# Weighing swaps in a minibinder against UPF0235 protein RF_1332

The target is UPF0235 protein RF_1332, or possibly one domain of it.

Target sequence: MNKFYNYNSSSHQVLLNLKVKPNSKQNLISDFVIINNIPYLKLSIKATPEQGKANEEIINYLAKEWKLSRKDIEIIKGHTNSLKTILIKNIDEDYLNLIINSYIK

Starting binder, 90 residues: GKAEREANAAAVRKLKRAVYGRIVEVIKIKQSGELPKDRLNALTKQIGAIRKALKKEEGEVKQADLRKQVKTALRPLKPAEDDVKSLLAQ

Here is the predicted structure of the unmutated complex.
């Protein structure tokens, strides 16, 4: 697979897969892992998984880290699963590409 | 005319690339676990200069699509500057 995300240039939106580890010592984005031929960006989150706390912290952390608006990030799949899919709206593909490539080893 | 549009487009592309490169550099510094203060101070100056150049281009560019590109590139600069200031305060 040559691409780590699914970008829609007409809507300026992207689907990105995450593998989330809650209850971690720090919030950290590391690198990609391949599960069943699908790349997932690994993400450690301090929050516990209960009551959507981890999901809220994921959105807050990614918005801050990638300099995006929280309202433009939504978890669309895997709300109660470590394997999640997010939708990011209103993002320039060139910007997204540079960000994602910074995590590819 | 056509020459003016082409010059504006080239200037906007160059400034967009400068914005994105500075933000990714901030990401990489945070991932490194280091606090390279000389580099962080340089980033503060670079981000400020890029913001100023983009605001000047916003006032000069007549083409709606290019003005939108300038506005999009401006959006992440203030948060990036704040992130650098936070790192310097550590």
């Amino acid at each position: 697979m040559n691409k780590f995300y699914n970008y829609n240039s007409s809507s300026h939106q992207v689907l990105l897969n995450l593998k989330v580890k809650p209850n971690s010592k720090q919030n950290l984005i590391s690198d990609f892992v391949i599960i069943n031929n699908i790349p997932y960006l690994k993400l450690s989150i301090k929050a516990t998984p209960e009551q959507g706390k981890a999901n809220e912290e994921i959105i807050n952390y990614l918005a801050k880290e990638w300099k995006l608006s929280r309202k433009d990030i939504e978890i669309i799949k895997g709300h109660t699963n470590s394997l999640k899919t997010i939708l990011i709206k209103n993002i320039d593909e060139d910007y997204l590409n540079l960000i994602i490539n910074s995590y590819i080893k | 005319g056509k020459a003016e549009r082409e010059a504006n487009a080239a200037a906007v592309r160059k400034l967009k690339r400068a914005v994105y490169g500075r933000i990714v550099e901030v990401i990489k510094i945070k991932q490194s676990g280091e606090l390279p203060k000389d580099r962080l101070n340089a980033l503060t100056k670079q981000i400020g200069a890029i913001r100023k150049a983009l605001k000047k281009e916003e006032g000069e560019v007549k083409q709606a699509d290019l003005r939108k590109q300038v506005k999009t590139a401006l959006r992440p600069l203030k948060p990036a500057e704040d992130d650098v200031k936070s790192l310097l305060a550590q």

The target's site comprises the helical residues Glu65, Trp66, Asp94, Tyr95, Leu98, Ile99, Ser102 and Tyr103, plus Lys67 and Asp92 in loops. The binder faces it with helices 1 and 3.

All structures and binding changes here are computed predictions, unconfirmed by measurement. Each candidate is made from, and compared with, the current lead, initially the starting binder. Swaps always name binder residues.

## Candidate 1

Does Ile27Arg, in helix 1, weaken predicted binding?

Result: Yes, greatly. Ile27 lightly touches the target's Glu65, Trp66, Ile99, Ser102 and Tyr103, while the arginine version has no reliable placement. A long, charged side chain probably suits this largely hydrophobic patch poorly.

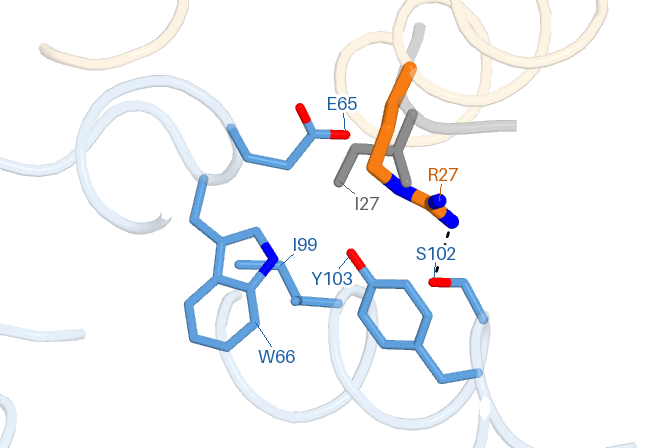
Ile27Arg near target Trp66, Ile99 and Tyr103, with the old side chain gray, the new one orange and target residues blue. Dashes in these pictures mark polar contacts in a single prediction; the text goes by what most predictions agree on, which may be fewer bonds.

## Candidate 2

Would Ile23Tyr, in helix 1, count as affinity-maturing?

Result: No, predicted affinity erodes sharply. Ile23 rests against the target's Tyr95; with tyrosine, no convincing complex emerges. The larger ring may not fit the space.

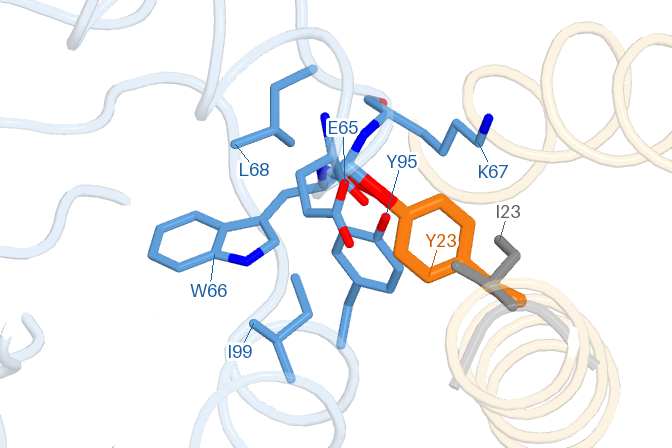
Ile23Tyr near target Trp66, Lys67, Tyr95 and Ile99.

## Candidate 3

Is Lys28Tyr in helix 1, with Arg75Lys, Pro79Ile and Asp83Asn in helix 3, likely to harm binding?

Result: Yes, severe harm is predicted, and the binder's placement becomes uncertain. In the lead, Lys28 meets target Ser102, Arg75 grazes target Asn90, and Pro79 and Asp83 meet target Lys67. Neutral asparagine cannot keep Asp83's salt bridge, but no single swap can be blamed.

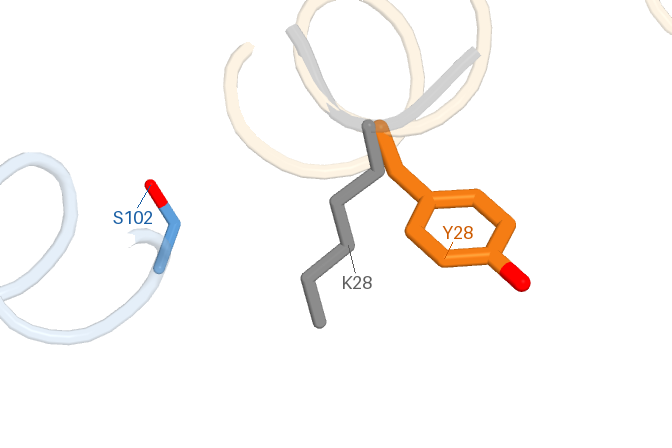
Lys28Tyr, overlaid on the lead's pose, beside target Ser102.

## Candidate 4

Might Ile27Thr make this a weaker binder?

Result: Yes, far weaker in prediction, with no dependable complex. Threonine keeps isoleucine's branching but is smaller and polar, suggesting that the patch around the target's Trp66 and Ile99 prefers hydrocarbon.

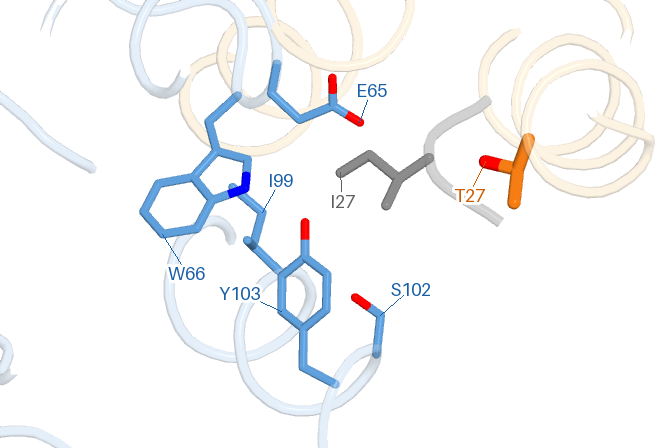
Ile27Thr, overlaid on the lead's pose, near target Trp66, Ile99 and Tyr103.

## Candidate 5

Would Lys28Leu mature affinity?

Result: No, computed affinity falls steeply. Lys28 lies against the target's Ser102, and the leucine version cannot be placed reliably. Lysine's flexibility and charged tip may suit this polar spot better.

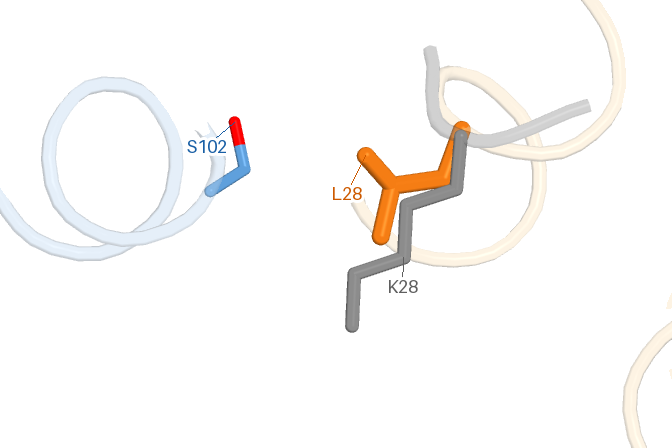
Lys28Leu beside target Ser102.

## Candidate 6

Is Asp83Leu likely to be harmful?

Result: Yes, predicted binding is weaker, and the docking is uncertain. Asp83 presses against the target's Lys67 and forms a salt bridge with it. Leucine has no charge to offer, which plausibly explains the loss.

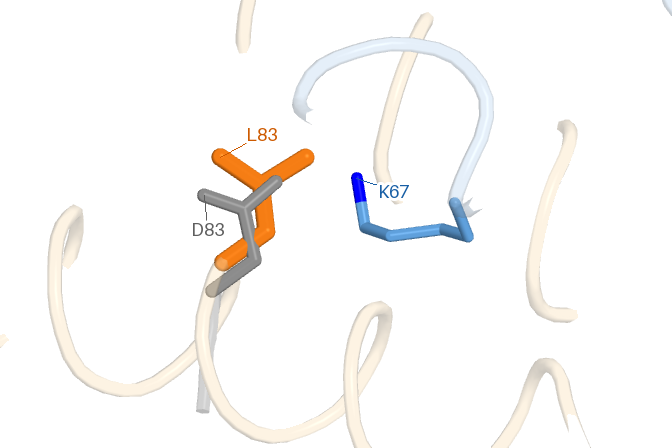
Asp83Leu, overlaid on the lead's pose, beside target Lys67.

## Candidate 7

Do Lys28Asn and Lys30Asn in helix 1, with Pro76Trp and Pro79Glu in helix 3, weaken binding?

Result: Yes, greatly in prediction, leaving no trustworthy complex. In the lead, Lys28 touches target Ser102, Lys30 forms a salt bridge with target Glu65, and both prolines lie by target Lys67. Losing that bridge may contribute, but the effects cannot be separated.

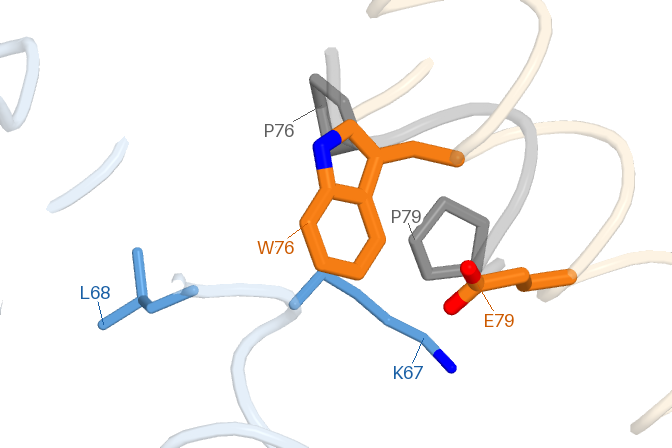
Pro76Trp and Pro79Glu near target Lys67 and Leu68.

## Candidate 8

Would Gly21Glu, in helix 1, be considered affinity-maturing?

Result: Yes, predicted affinity rises greatly, and this becomes the current lead. Gly21 has no steady contact, while Glu21 just brushes target Leu98. Binder Arg17 gains packing against Leu98, and binder Tyr20 loses its contact with target Asp94. With so little direct contact, the benefit may be indirect: replacing flexible glycine probably steadies the helix.

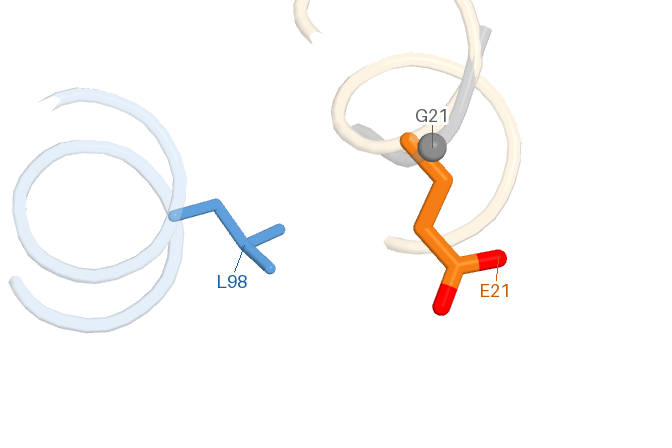
Gly21Glu beside target Leu98.

## Candidate 9

Is Val24Glu, in helix 1, likely to hurt binding?

Result: Yes, a large loss is predicted. Val24 nestles against the target's Leu98 and Ile99, whereas the glutamate version finds no convincing fit. Burying a charge against those hydrophobic residues is probably costly.

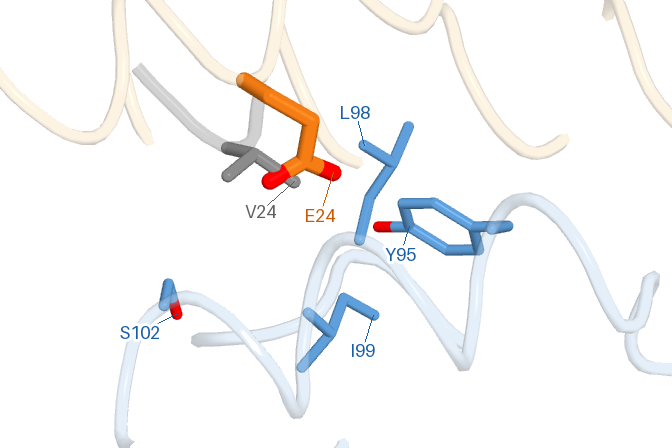
Val24Glu, overlaid on the lead's pose, near target Tyr95, Leu98, Ile99 and Ser102.

## Candidate 10

Does Ile23Gln make the binder weaker?

Result: Yes, much weaker as modelled, with no reliable placement. In the current lead, Ile23 contacts the target's Lys67 and Tyr95. Since both glutamine and tyrosine fare badly, this position seems to need a compact, nonpolar side chain.

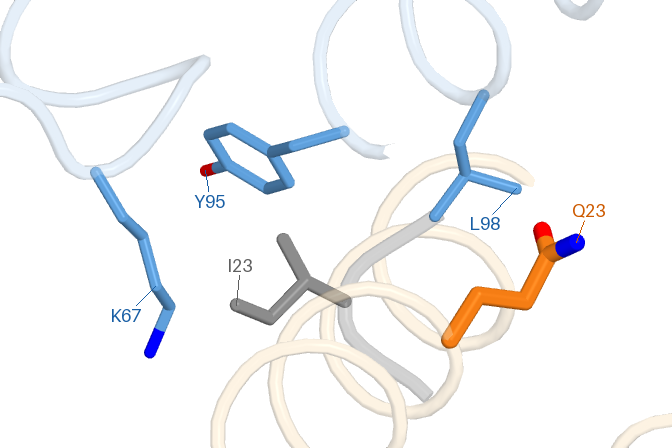
Ile23Gln near target Lys67, Tyr95 and Leu98.

## Candidate 11

Would Pro76Met, in helix 3, mature affinity?

Result: Yes, computed affinity improves greatly, and the swap joins Gly21Glu in the current lead. Pro76 lies against target Lys67, whereas Met76 reaches target Tyr95. Binder Tyr20 also regains its contact with target Asp94. Methionine's long, flexible, nonpolar chain probably fits well against the aromatic ring.

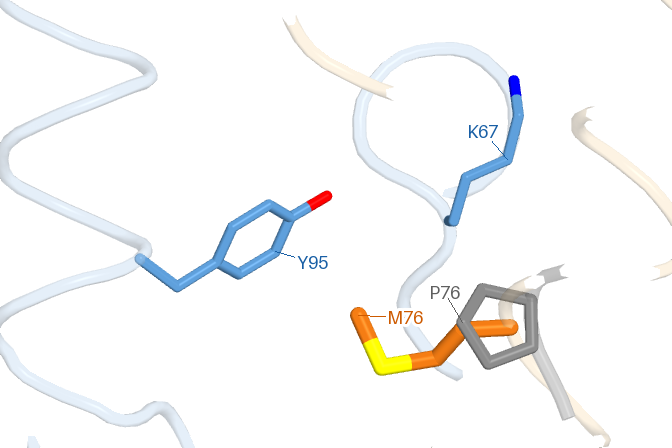
Pro76Met near target Lys67 and Tyr95.

## Candidate 12

Are Arg17Val, Ile23Gln and Gln31Asp in helix 1, plus Met76Val, likely to be harmful?

Result: Yes, predicted binding suffers badly, and no credible complex emerges. In the lead, Arg17 meets target Leu98, and Ile23 and Met76 meet target Tyr95. Gln31 touches target Tyr103 and hydrogen-bonds to the backbone of target Ser102. Ile23Gln is damaging alone and may suffice; the other swaps' shares are unknown.

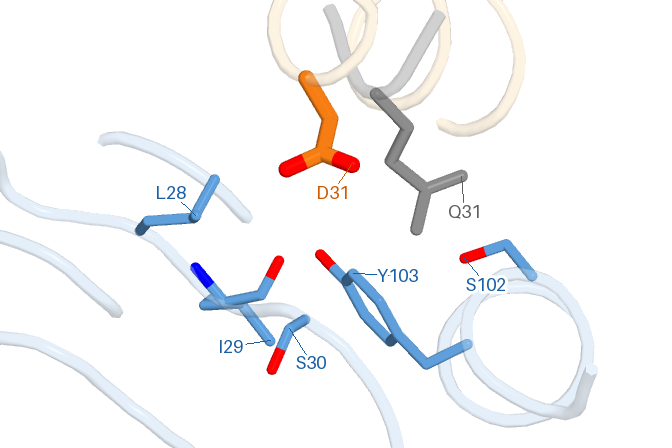
Gln31Asp, overlaid on the lead's pose, near target Ser30, Ser102 and Tyr103.

## Candidate 13

Might Arg5Tyr, early in helix 1, weaken binding?

Result: No, predicted binding is about equivalent, and the lead keeps Arg5. Neither side chain makes steady contact with the target, which probably explains the indifference.

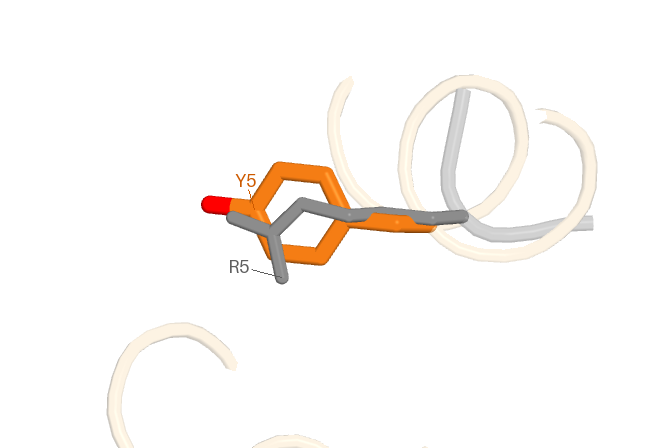
Arg5Tyr, with no target residue close enough to draw.

## Candidate 14

Would Glu21Arg, Ile27Leu, Met76Phe and Asp83Asn together be affinity-maturing?

Result: No, predicted affinity drops sharply, and the docking becomes unreliable. In the lead, these positions meet the target's Leu98 (faintly), Tyr103, Tyr95 and Lys67, respectively. Losing Asp83's salt bridge is one plausible cause, as with Asp83Leu, but no swap is isolated.

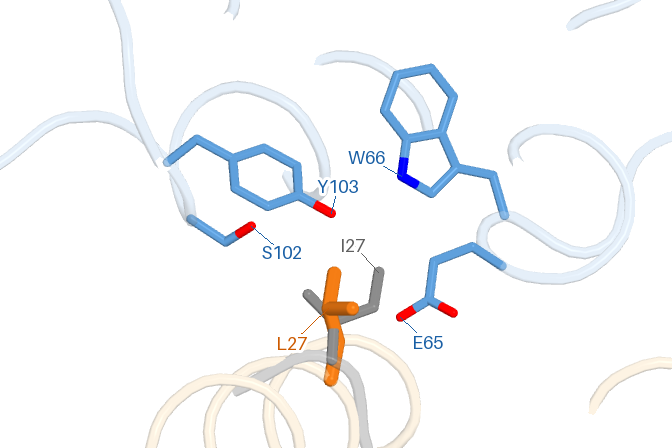
Ile27Leu near target Glu65, Trp66, Ser102 and Tyr103.

## Candidate 15

Are Arg17Phe and Ile27Ala in helix 1, with Ala73Leu and Met76Arg in helix 3, likely to harm binding?

Result: Yes, heavy harm is predicted, with no dependable placement. In the lead, Arg17, Ile27 and Met76 touch the target's Leu98, Tyr103 and Tyr95, respectively; Ala73 has no steady contact. Shrinking position 27 and charging position 76 could both spoil hydrophobic packing, though neither is tested alone.

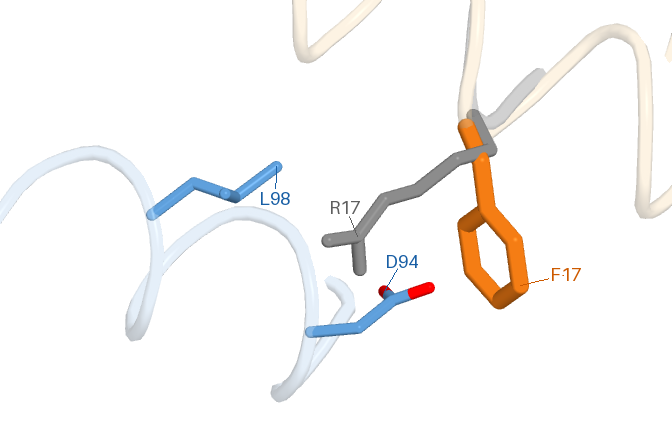
Arg17Phe, overlaid on the lead's pose, near target Asp94 and Leu98.

## Candidate 16

Does Arg17Trp in helix 1, with Met76Asp, Pro79Gln and Ala80Glu in helix 3, make a weaker binder?

Result: Yes, far weaker in prediction. Trp17 keeps the contact with target Leu98 and adds target Asp94. Gln79 stays against target Lys67, Glu80 turns a faint touch there into a salt bridge, and position 76 leaves target Tyr95 for that same lysine.

Elsewhere, binder Gln31 gains a hydrogen bond to the backbone of target Ser30. However, binder Lys16 loses its salt bridge with target Asp92, and binder Tyr20 loses its packing against target Asp92 and Asp94. The new contacts apparently cannot repay these losses.

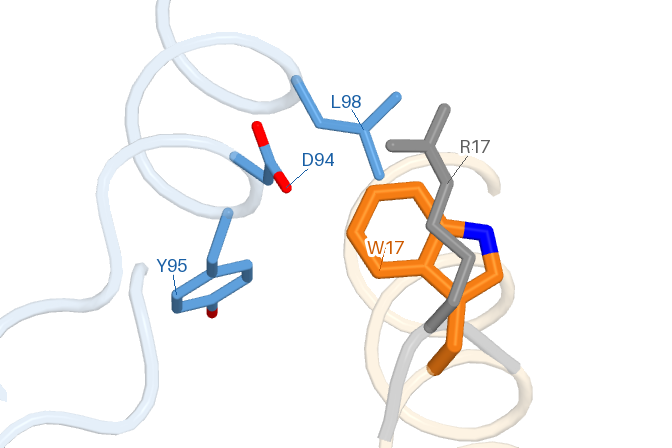
Arg17Trp near target Asp94, Tyr95 and Leu98.

## Candidate 17

Would Ile27Leu in helix 1, Thr44Met and Glu57Lys in helix 2, and Pro79Gly in helix 3 together mature affinity?

Result: Yes, predicted affinity improves, and all four enter the current lead. Position 27 shifts its packing from the target's Tyr103 to its Trp66 and Ile99. Gly79 only grazes target Lys67, where proline packs, and positions 44 and 57 have no steady contact before or after. Leucine may fit the hydrophobic patch better, but it also appears in candidate 14, and the credit belongs to the set.

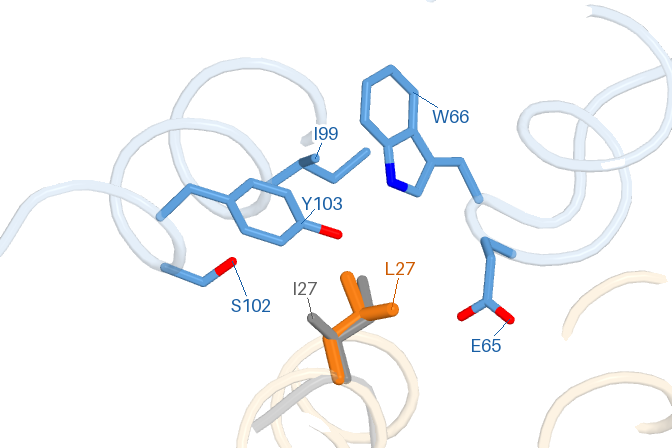
Ile27Leu near target Trp66, Ile99 and Tyr103.

## Candidate 18

Is Arg17Leu likely to be harmful?

Result: No, it is predicted to be about neutral, and the lead keeps Arg17. Arginine lies against the target's Leu98, while leucine scarcely reaches it, suggesting that this contact is dispensable.

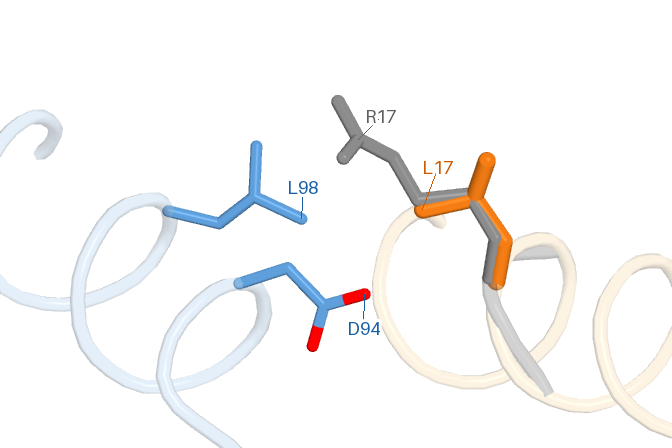
Arg17Leu near target Asp94 and Leu98.

## What does this target want from a binder?

The best design overall is candidate 17, predicted to bind far better than the start. It carries Gly21Glu, Ile27Leu, Thr44Met, Glu57Lys, Pro76Met and Pro79Gly.

Final sequence: GKAEREANAAAVRKLKRAVYERIVEVLKIKQSGELPKDRLNALMKQIGAIRKALKKKEGEVKQADLRKQVKTALRMLKGAEDDVKSLLAQ

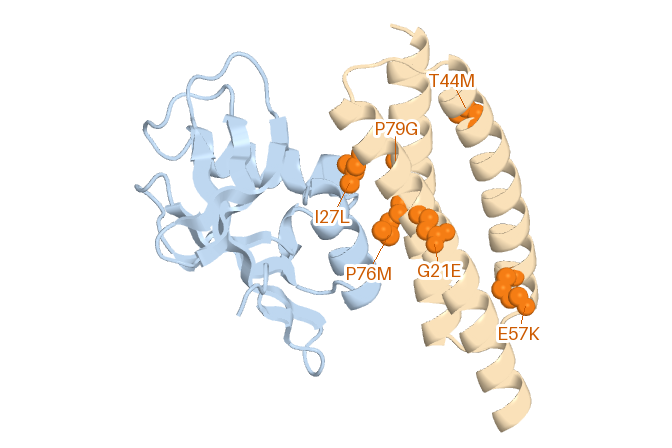
The final complex, with the target pale blue, the binder pale orange and side chains that differ from the start as orange spheres.

The predictions favor a nonpolar, medium-sized set of side chains at the centre. Binder Ile23 and Met76 cover the target's Tyr95 and Lys67, binder Val24 covers its Leu98 and Ile99, and binder Leu27 covers its Trp66 and Ile99. Beside them, glutamate is favored over glycine at binder position 21.

Around that centre, the favored design keeps salt bridges from binder Lys16, Lys30 and Asp83 to target Asp92, Glu65 and Lys67, respectively. Binder Tyr20 hydrogen-bonds to target Asp92, while binder Lys28 and Gln31 engage target Ser102. Of these binder residues, only Lys28 and Asp83 are tested alone.

The predictions argue against polar or charged side chains at binder positions 23, 24 and 27, tyrosine at 23, and leucine in place of Lys28 or Asp83. They also caution against adding contacts at the expense of those with the target's Tyr95 and Asp92.